Scientist: The target is the reductase C-terminal domain-containing protein from Caballeronia arvi: MAGIPRAGDAVFARTSPEDSGATVLHVRGDLLVGVETINRPRNFLLARTAINRGQRLDVDLFGQGAQPLNAALL

The starting antibody Fv, numbered sequentially along each chain, is: VH: QVQLQQSGPGLVKPSQTLSLTCGISGDSITASGAYWNWLRQSPSRGLEWLGRTRYVSSWRNDYAVSMKSRITINPDTSRNQFSLQLNSVTPEDTAVYYCARVRFTSDGGGIVREQVWGRGTLVTVSS VL: QSVLTQPPSASGTPGQRVTISCSGSSSNIGSFNVNWYQQVPGKPPKLLIYYNNKRPSGVSDRFSGSKSGTSASLAISGLQSEDEADYYCEAYDSSLKAWVFGGGTKLTVL

The predicted pose of the binder on its target:
Amino acid sequence: MAGIPRAGDAVFARTSPEDSGATVLHVRGDLLVGVETINRPRNFLLARTAINRGQRLDVDLFGQGAQPLNAALL
Amino acid sequence: QVQLQQSGPGLVKPSQTLSLTCGISGDSITASGAYWNWLRQSPSRGLEWLGRTRYVSSWRNDYAVSMKSRITINPDTSRNQFSLQLNSVTPEDTAVYYCARVRFTSDGGGIVREQVWGRGTLVTVSS
Amino acid sequence: QSVLTQPPSASGTPGQRVTISCSGSSSNIGSFNVNWYQQVPGKPPKLLIYYNNKRPSGVSDRFSGSKSGTSASLAISGLQSEDEADYYCEAYDSSLKAWVFGGGTKLTVL
Repeated sequence: MAGIPRAGDAVFARTSPEDSGATVLHVRGDLLVGVETINRPRNFLLARTAINRGQRLDVDLFGQGAQPLNAALL
Repeated sequence: QVQLQQSGPGLVKPSQTLSLTCGISGDSITASGAYWNWLRQSPSRGLEWLGRTRYVSSWRNDYAVSMKSRITINPDTSRNQFSLQLNSVTPEDTAVYYCARVRFTSDGGGIVREQVWGRGTLVTVSS
Repeated sequence: QSVLTQPPSASGTPGQRVTISCSGSSSNIGSFNVNWYQQVPGKPPKLLIYYNNKRPSGVSDRFSGSKSGTSASLAISGLQSEDEADYYCEAYDSSLKAWVFGGGTKLTVL
């Protein structure tokens, strides 16, 4: 896990059944404040950088399956 | 329940600016997870997404690349509405224009996508 | 011409299953999930399927969606007269930086 999520933050998950991969993003407003991954080390690194830079999440693009993860970051 | 009320002129002359307004009832324009879109539909071009605005500590806009040089979407928090301005119109801009709210919520980690559409406004561009 | 390609028409009789195809490219359906809309004449489009196969609240489970490669499909089972409408697919396109739509399929219920 990276970031400091709080109670009340929105949680948006994207999973991949073929390799049991997962990316879970914690969002306050649209601000990316946390990340947890399973079998997705590139997404973890991209999200950690985005959290440190105060980047915002485009939830629609994330849900659309944008790859790499930074294609859904603002 | 959220409703969108569209208003604006139905006839615009070529080279002028098309201006439309979408009023919002039942929700705030600054509501978390809400994205405010303009689209249009014409026989010649079909359905087209034009752009959107959203509030995340400040207003942020996204426009279709094809429209970026001519389009402005303006939120107005005091009136709880958002507007479309399309500059330098031609008859090819004749279409039914729609505003739409796309809202995202979380359902136990999943993403839930909800939409509400305005009724549409026919805008004819003609001399 | 529409960025996504759909057949211009489809038909079936009540109770049958009908499918509507949507063909795109690697910059849209190949990389992004597909949404489907139903449009009754005189009304705005209504979201029917999002993210390939999810249904909004209030949409019948007779509607289902799937995606394979650069193509997507909408299936309507137990066809009813109320299903007569235009149907559109939609996806994000990374080259155009826009949501793009198919040309629509007019479904007739015989």

Colleague: All structures and binding changes here are computed, with none confirmed by measurement.

Scientist: What happens with heavy-chain Y35G+S57V+G110L?

Colleague: It is predicted to be severely damaging. Tyr35 in CDR-H1 hydrogen-bonds to the backbone of target Val59, while Ser57 and Gly110 make no lasting contact. The mutant cannot be placed reliably on the target. Losing the tyrosine is a plausible cause, but the three mutations are not separated.

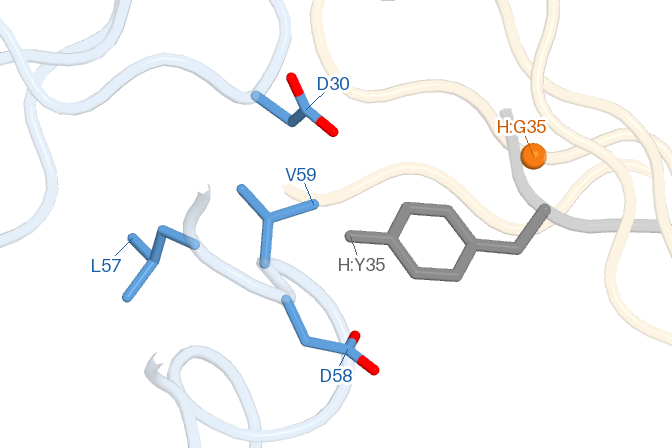
Heavy-chain Y35G beside target Asp30, Leu57, Asp58 and Val59, with the old side chain gray, the new one orange and target residues blue. Only one of the repeated predictions is pictured each time, with dashes for its possible hydrogen bonds; the description keeps to bonds found in a majority of the models.

Scientist: And heavy-chain F104L?

Colleague: Predicted affinity increases. Leucine at this CDR-H3 position rests against target Val59 and Asp60, as phenylalanine does. Elsewhere, heavy-chain Tyr35 gains contact with target Asp60, heavy-chain Arg54 forms a salt bridge with Asp58, and light-chain Phe32 reaches Gln64. The smaller hydrophobic side chain may let the surrounding loops settle closer. This becomes the working design.

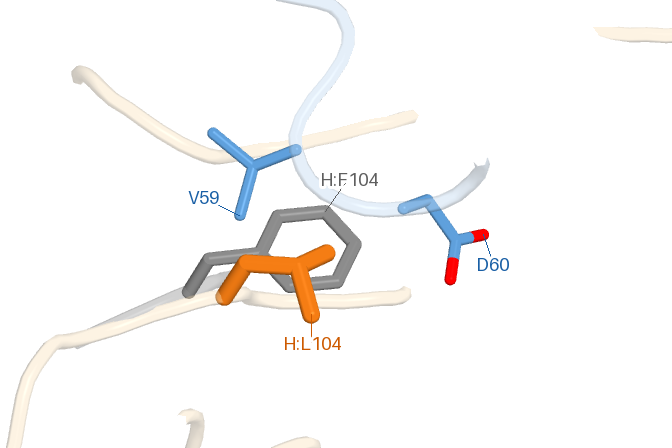
Heavy-chain F104L beside target Val59 and Asp60.

Scientist: What about heavy-chain R52W with light-chain S31A?

Colleague: The pair is predicted to diminish binding sharply. Arg52 in CDR-H2 forms salt bridges with target Asp58 and Asp60, whereas Ser31 in CDR-L1 only grazes Gly65. No dependable binding mode emerges for the mutant. Putting a bulky, neutral ring beside two acidic residues seems the likelier problem, and the pair is dropped.

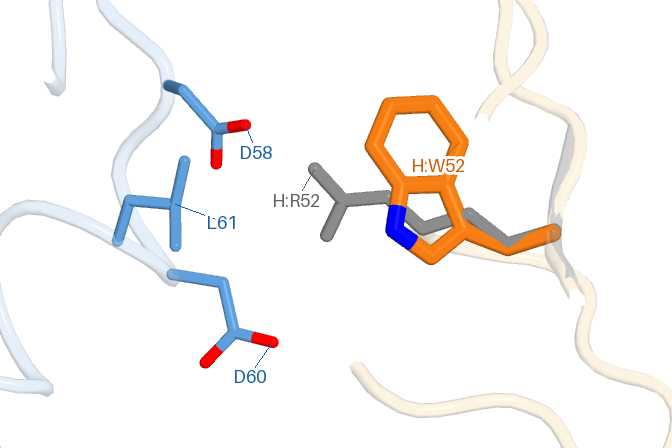
Heavy-chain R52W, overlaid on the earlier design's pose, with target Asp58, Asp60 and Leu61.

Scientist: How does heavy-chain S32A+T105K with light-chain F32Y fare?

Colleague: It is computed to be unfavorable. Heavy-chain position 32 stays clear of the target, and 105 only brushes target Phe12 either way. Light-chain Tyr32 keeps the phenylalanine's contacts with target Gln64 and Ala66 and adds Gly65. These contacts don't explain the decline, and the working design stands.

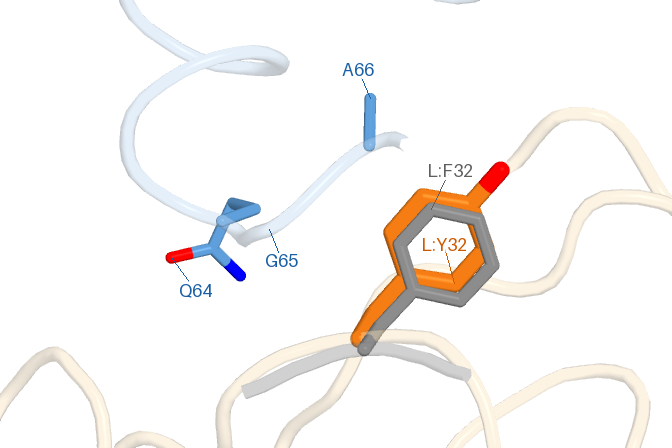
Light-chain F32Y beside target Gln64, Gly65 and Ala66.

Scientist: What does heavy-chain Y35K+S106M do?

Colleague: Predicted affinity decreases steeply. Tyr35 bonds to the backbone of target Val59 and lies against Asp60. Ser106 in CDR-H3 bonds to the backbone of target Val11, in a strand, and touches Phe12. The mutant's position on the target is uncertain. Methionine has no hydroxyl to replace serine's, and lysine lacks tyrosine's flat ring, so either mutation could be responsible. Neither is kept.

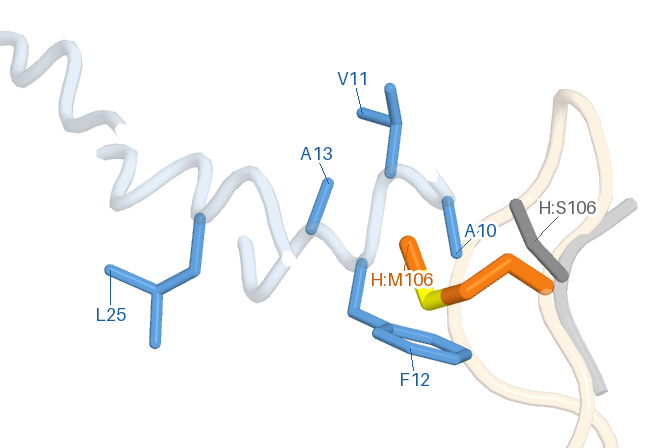
Heavy-chain S106M, overlaid on the earlier design's pose, with target Ala10, Val11, Phe12, Ala13 and Leu25.

Scientist: And light-chain Y92L alone?

Colleague: That is predicted to be highly damaging. Tyr92 in CDR-L3 sits against Leu61 on the target's helix, and with leucine there the complex has no trustworthy arrangement. Hydrophobic character alone is evidently insufficient, so the ring's reach or shape probably matters. Tyrosine stays.

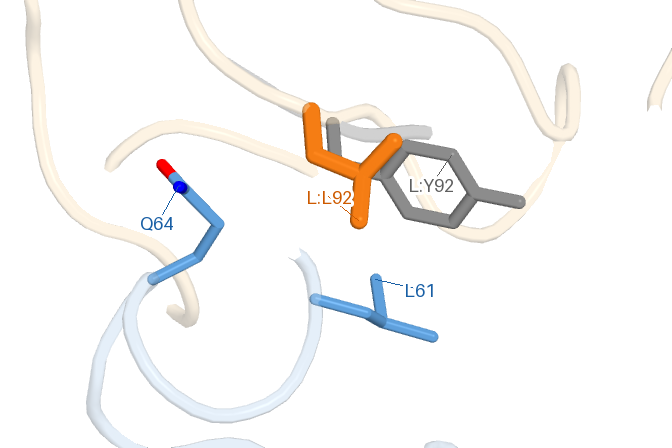
Light-chain Y92L beside target Leu61 and Gln64.

Scientist: What about heavy-chain G33L with light-chain F32L?

Colleague: This is predicted to boost binding. Gly33 in CDR-H1 has no steady contact, but leucine reaches target Phe12 and Val59, a hydrophobic patch suited to it. Light-chain Leu32 keeps the contacts with target Gln64 and Ala66 and adds Gly65. Tyrosine adds that same contact in an unfavorable mutant, so I suspect the heavy-chain leucine matters more, though it isn't isolated. Both join the working design.

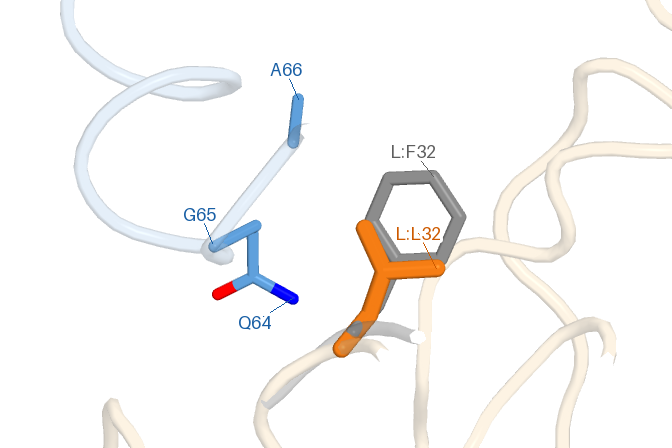
Light-chain F32L beside target Gln64, Gly65 and Ala66.

Scientist: How about heavy-chain R52S with light-chain S31K?

Colleague: The computed effect is strongly unfavorable. Ser52 loses arginine's salt bridge with target Asp58, and Lys31 skims Gly65 but no longer Gln67. In the light chain, Asn35 loses its hydrogen bond to target Gln64 and Trp99 leaves Leu61. Heavy-chain Tyr35 gains bonds to Asp58 and the Asp60 backbone, light-chain Asn33 gains one to the Gln64 backbone, and heavy-chain Asp62 no longer crowds the like-charged Asp58. Those gains apparently cannot compensate, so the mutant is set aside.

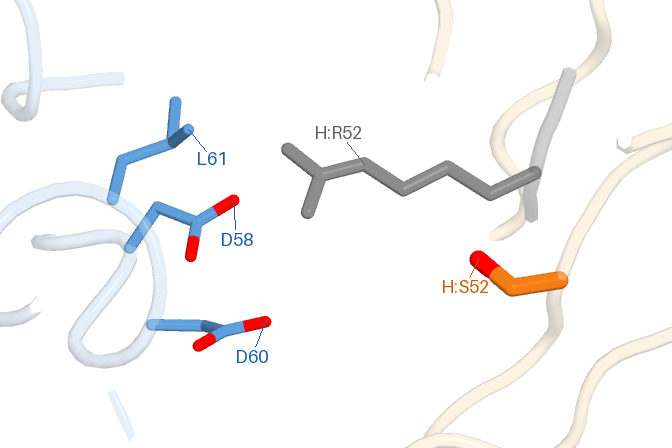
Heavy-chain R52S beside target Asp58, Asp60 and Leu61.

Scientist: And heavy-chain R52K with light-chain S31N?

Colleague: Predicted affinity decreases, though less drastically. Lys52 preserves the salt bridge with target Asp58, Asn31 grazes only Gly65, and light-chain Trp99 gains contact with Asp60. Comparing the substitutions at 52 suggests that positive charge helps and that arginine's broad guanidinium group fits best. Each comes with a mutation at light-chain 31, however, so that remains an inference. Arg52 and Ser31 stay.

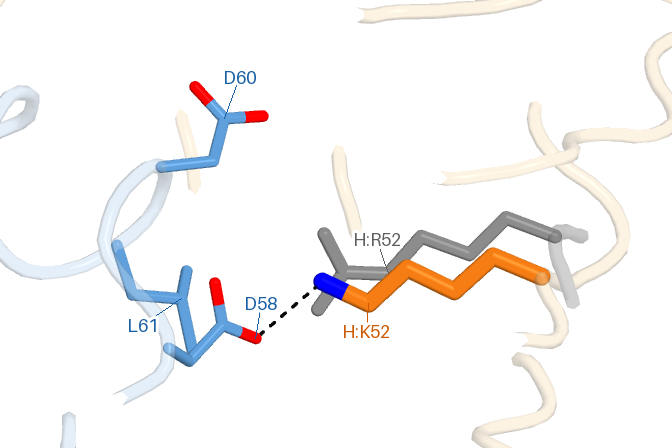
Heavy-chain R52K beside target Asp58, Asp60 and Leu61.

Scientist: What happens with heavy-chain S57E+R60W+V102H?

Colleague: It is predicted to be damaging. In CDR-H2, Glu57 turns a faint contact with target Arg56 into a salt bridge, and Trp60 lies against Leu74 as arginine does. His102 in CDR-H3 loses valine's slight contact with target Asp60, and light-chain Asn35 loses its bond to Gln64. A new salt bridge doesn't guarantee a net gain, and the culprit is unclear. None carries forward.

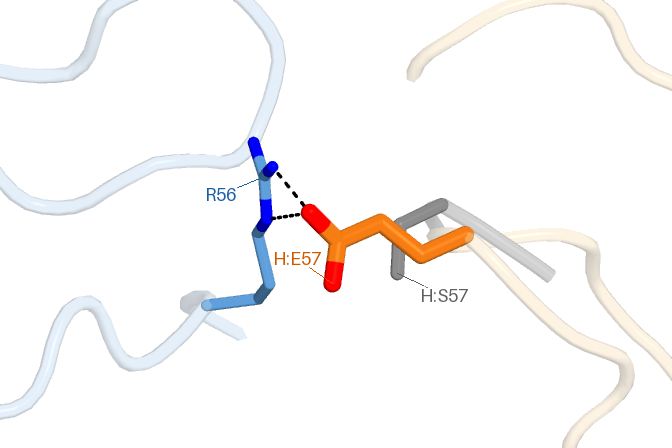
Heavy-chain S57E beside target Arg56.

Scientist: And heavy-chain L33I?

Colleague: It is predicted to be tolerated, with essentially no change. Isoleucine covers target Phe12 and Val59 as leucine does, and also touches Gly29. The patch seems to accept either aliphatic shape. The working design retains leucine.

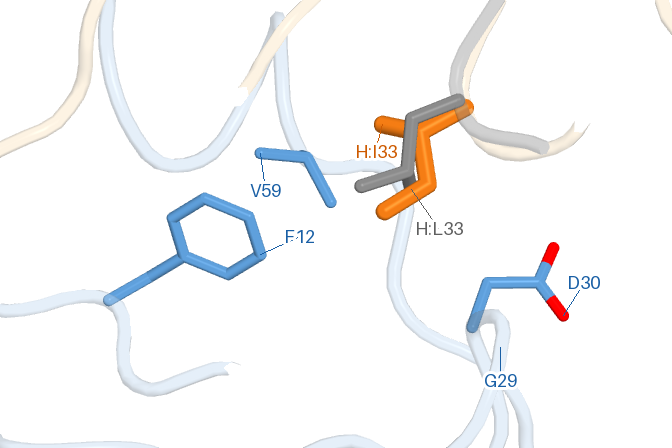
Heavy-chain L33I beside target Phe12, Gly29, Asp30 and Val59.

Scientist: What does light-chain W99N do?

Colleague: It is predicted to diminish binding. Trp99 in CDR-L3 leans on target Leu61, whereas asparagine merely brushes Gln64, and light-chain Asn35 loses its bond to Gln64. A small polar side chain presumably leaves that leucine less well covered. Tryptophan stays.

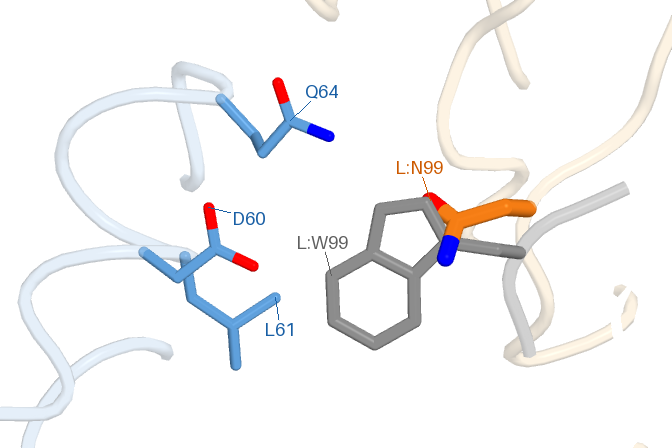
Light-chain W99N beside target Asp60, Leu61 and Gln64.

Scientist: How does heavy-chain R54F+V102T+Q115M fare?

Colleague: The combination is predicted to be advantageous. Phe54 in CDR-H2 gives up arginine's salt bridge with target Asp58 but stays against Leu74. In CDR-H3, Thr102 grazes target Asp60 as valine does, and position 115 has no steady contact before or after. A nonpolar ring may suit Leu74 better while heavy-chain Arg52 still pairs with Asp58, but no single mutation can take the credit. All three enter the working design.

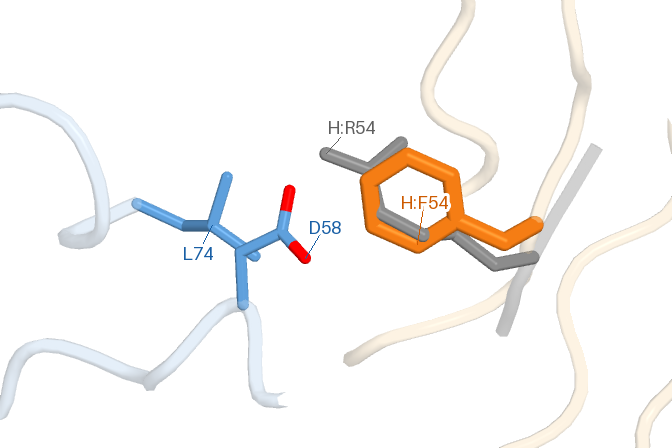
Heavy-chain R54F beside target Asp58 and Leu74.

Scientist: What about heavy-chain L104E with light-chain N33K?

Colleague: Predicted affinity decreases greatly. Leu104 rests on target Val59 and Asp60. Asn33 in CDR-L1 bonds to the backbone of target Gly63, lies against Gln64 and bonds to it through its own backbone. The mutant finds no convincing placement. Glutamate would bring negative charge beside Asp60, and lysine could disturb the hydrogen bonds, so both are suspect and neither is kept.

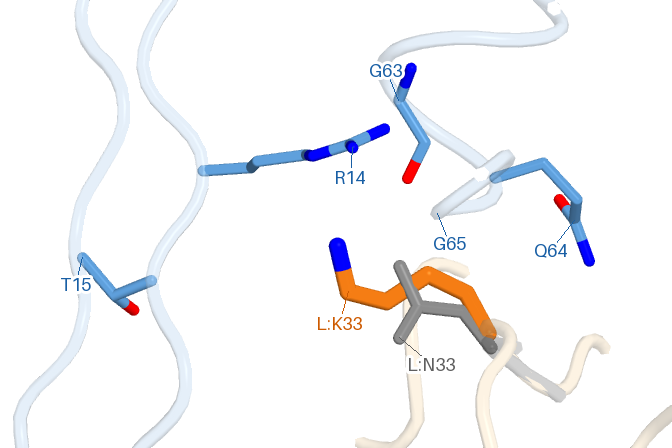
Light-chain N33K, overlaid on the earlier design's pose, with target Arg14, Thr15, Gly63, Gln64 and Gly65.

Scientist: And light-chain N33Q?

Colleague: It is computed to be about neutral. Glutamine reproduces asparagine's contacts with target Gly63 and Gln64, and light-chain Trp99 gains contact with Asp60. The amide is conserved and the bonds to Gln64 use the antibody's backbone, which may explain why the extra length matters little. Asn33 remains.

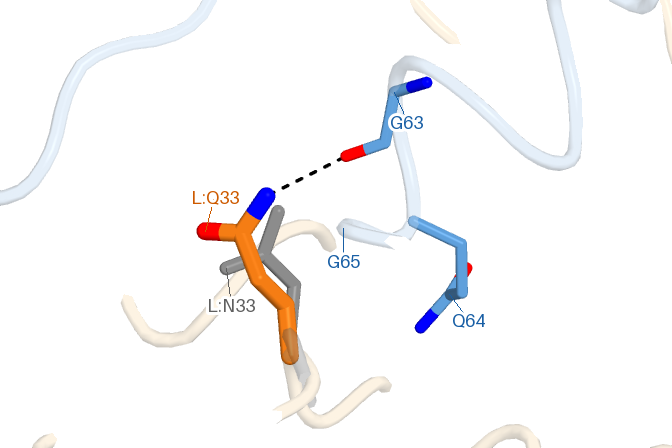
Light-chain N33Q beside target Gly63, Gln64 and Gly65.

Scientist: What happens with heavy-chain L104G+I111P?

Colleague: It is computed to be very unfavorable. These CDR-H3 residues cover separate spots, with Leu104 on target Val59 and Asp60, and Ile111 on Phe12 and Phe62. The mutant cannot be positioned with any certainty. Glycine removes a side chain and proline constrains the backbone, so lost hydrophobic contact and an altered loop could both contribute. The working design is unchanged.

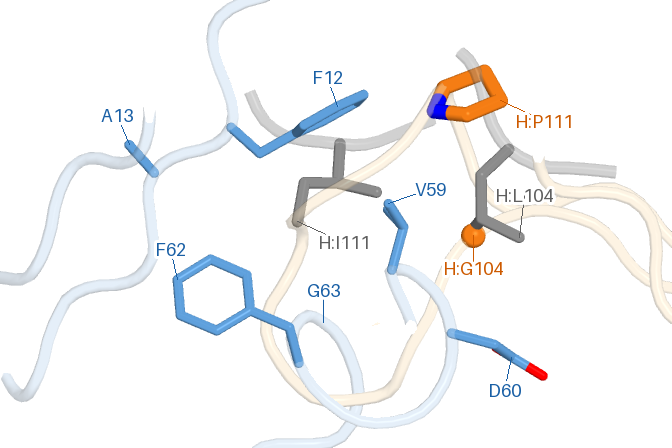
Heavy-chain L104G+I111P, overlaid on the earlier design's pose, with target Phe12, Ala13, Val59, Asp60, Phe62 and Gly63.

Scientist: Which design comes out best overall?

Colleague: The one carrying heavy-chain G33L+R54F+V102T+F104L+Q115M and light-chain F32L. It is predicted to bind far better than the start, with a confidently modelled interface. Its sequence is: VH: QVQLQQSGPGLVKPSQTLSLTCGISGDSITASLAYWNWLRQSPSRGLEWLGRTFYVSSWRNDYAVSMKSRITINPDTSRNQFSLQLNSVTPEDTAVYYCARTRLTSDGGGIVREMVWGRGTLVTVSS VL: QSVLTQPPSASGTPGQRVTISCSGSSSNIGSLNVNWYQQVPGKPPKLLIYYNNKRPSGVSDRFSGSKSGTSASLAISGLQSEDEADYYCEAYDSSLKAWVFGGGTKLTVL

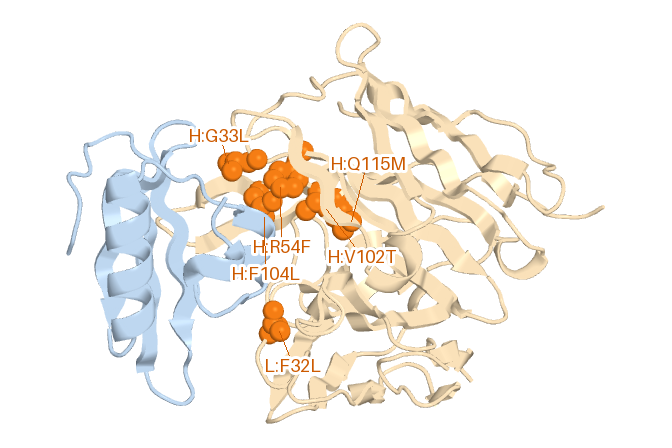
The final complex, with the target pale blue, the antibody pale orange and side chains that differ from the start as orange spheres.

Scientist: So what does this target want from a binder?

Colleague: The predictions favor hydrophobic cover for its Val59 to Gln64 helix and nearby Phe12. In the heavy chain, that means leucine or isoleucine at 33, leucine at 104 and isoleucine at 111. In the light chain, it means the aromatic Tyr92 and Trp99 against target Leu61. Heavy-chain Phe54 on target Leu74 and light-chain Leu32 on Gly65 and Ala66 also fit, though each arrives with other mutations.

For polar contacts, the models favor heavy-chain Arg52 paired with target Asp58, alongside heavy-chain Arg113 with Asp60, which is never varied. Heavy-chain Tyr35 and Ser106 bond to the target's backbone, and an amide at light-chain 33 suits Gly63 and Gln64.

The clearest thing to avoid is trading the rings at light-chain 92 and 99 for smaller side chains. Combined mutants also argue against replacing heavy-chain Tyr35 or Arg52, putting glutamate or glycine at heavy-chain 104, and adding proline at 111. An extra contact or salt bridge is not enough by itself to raise predicted affinity.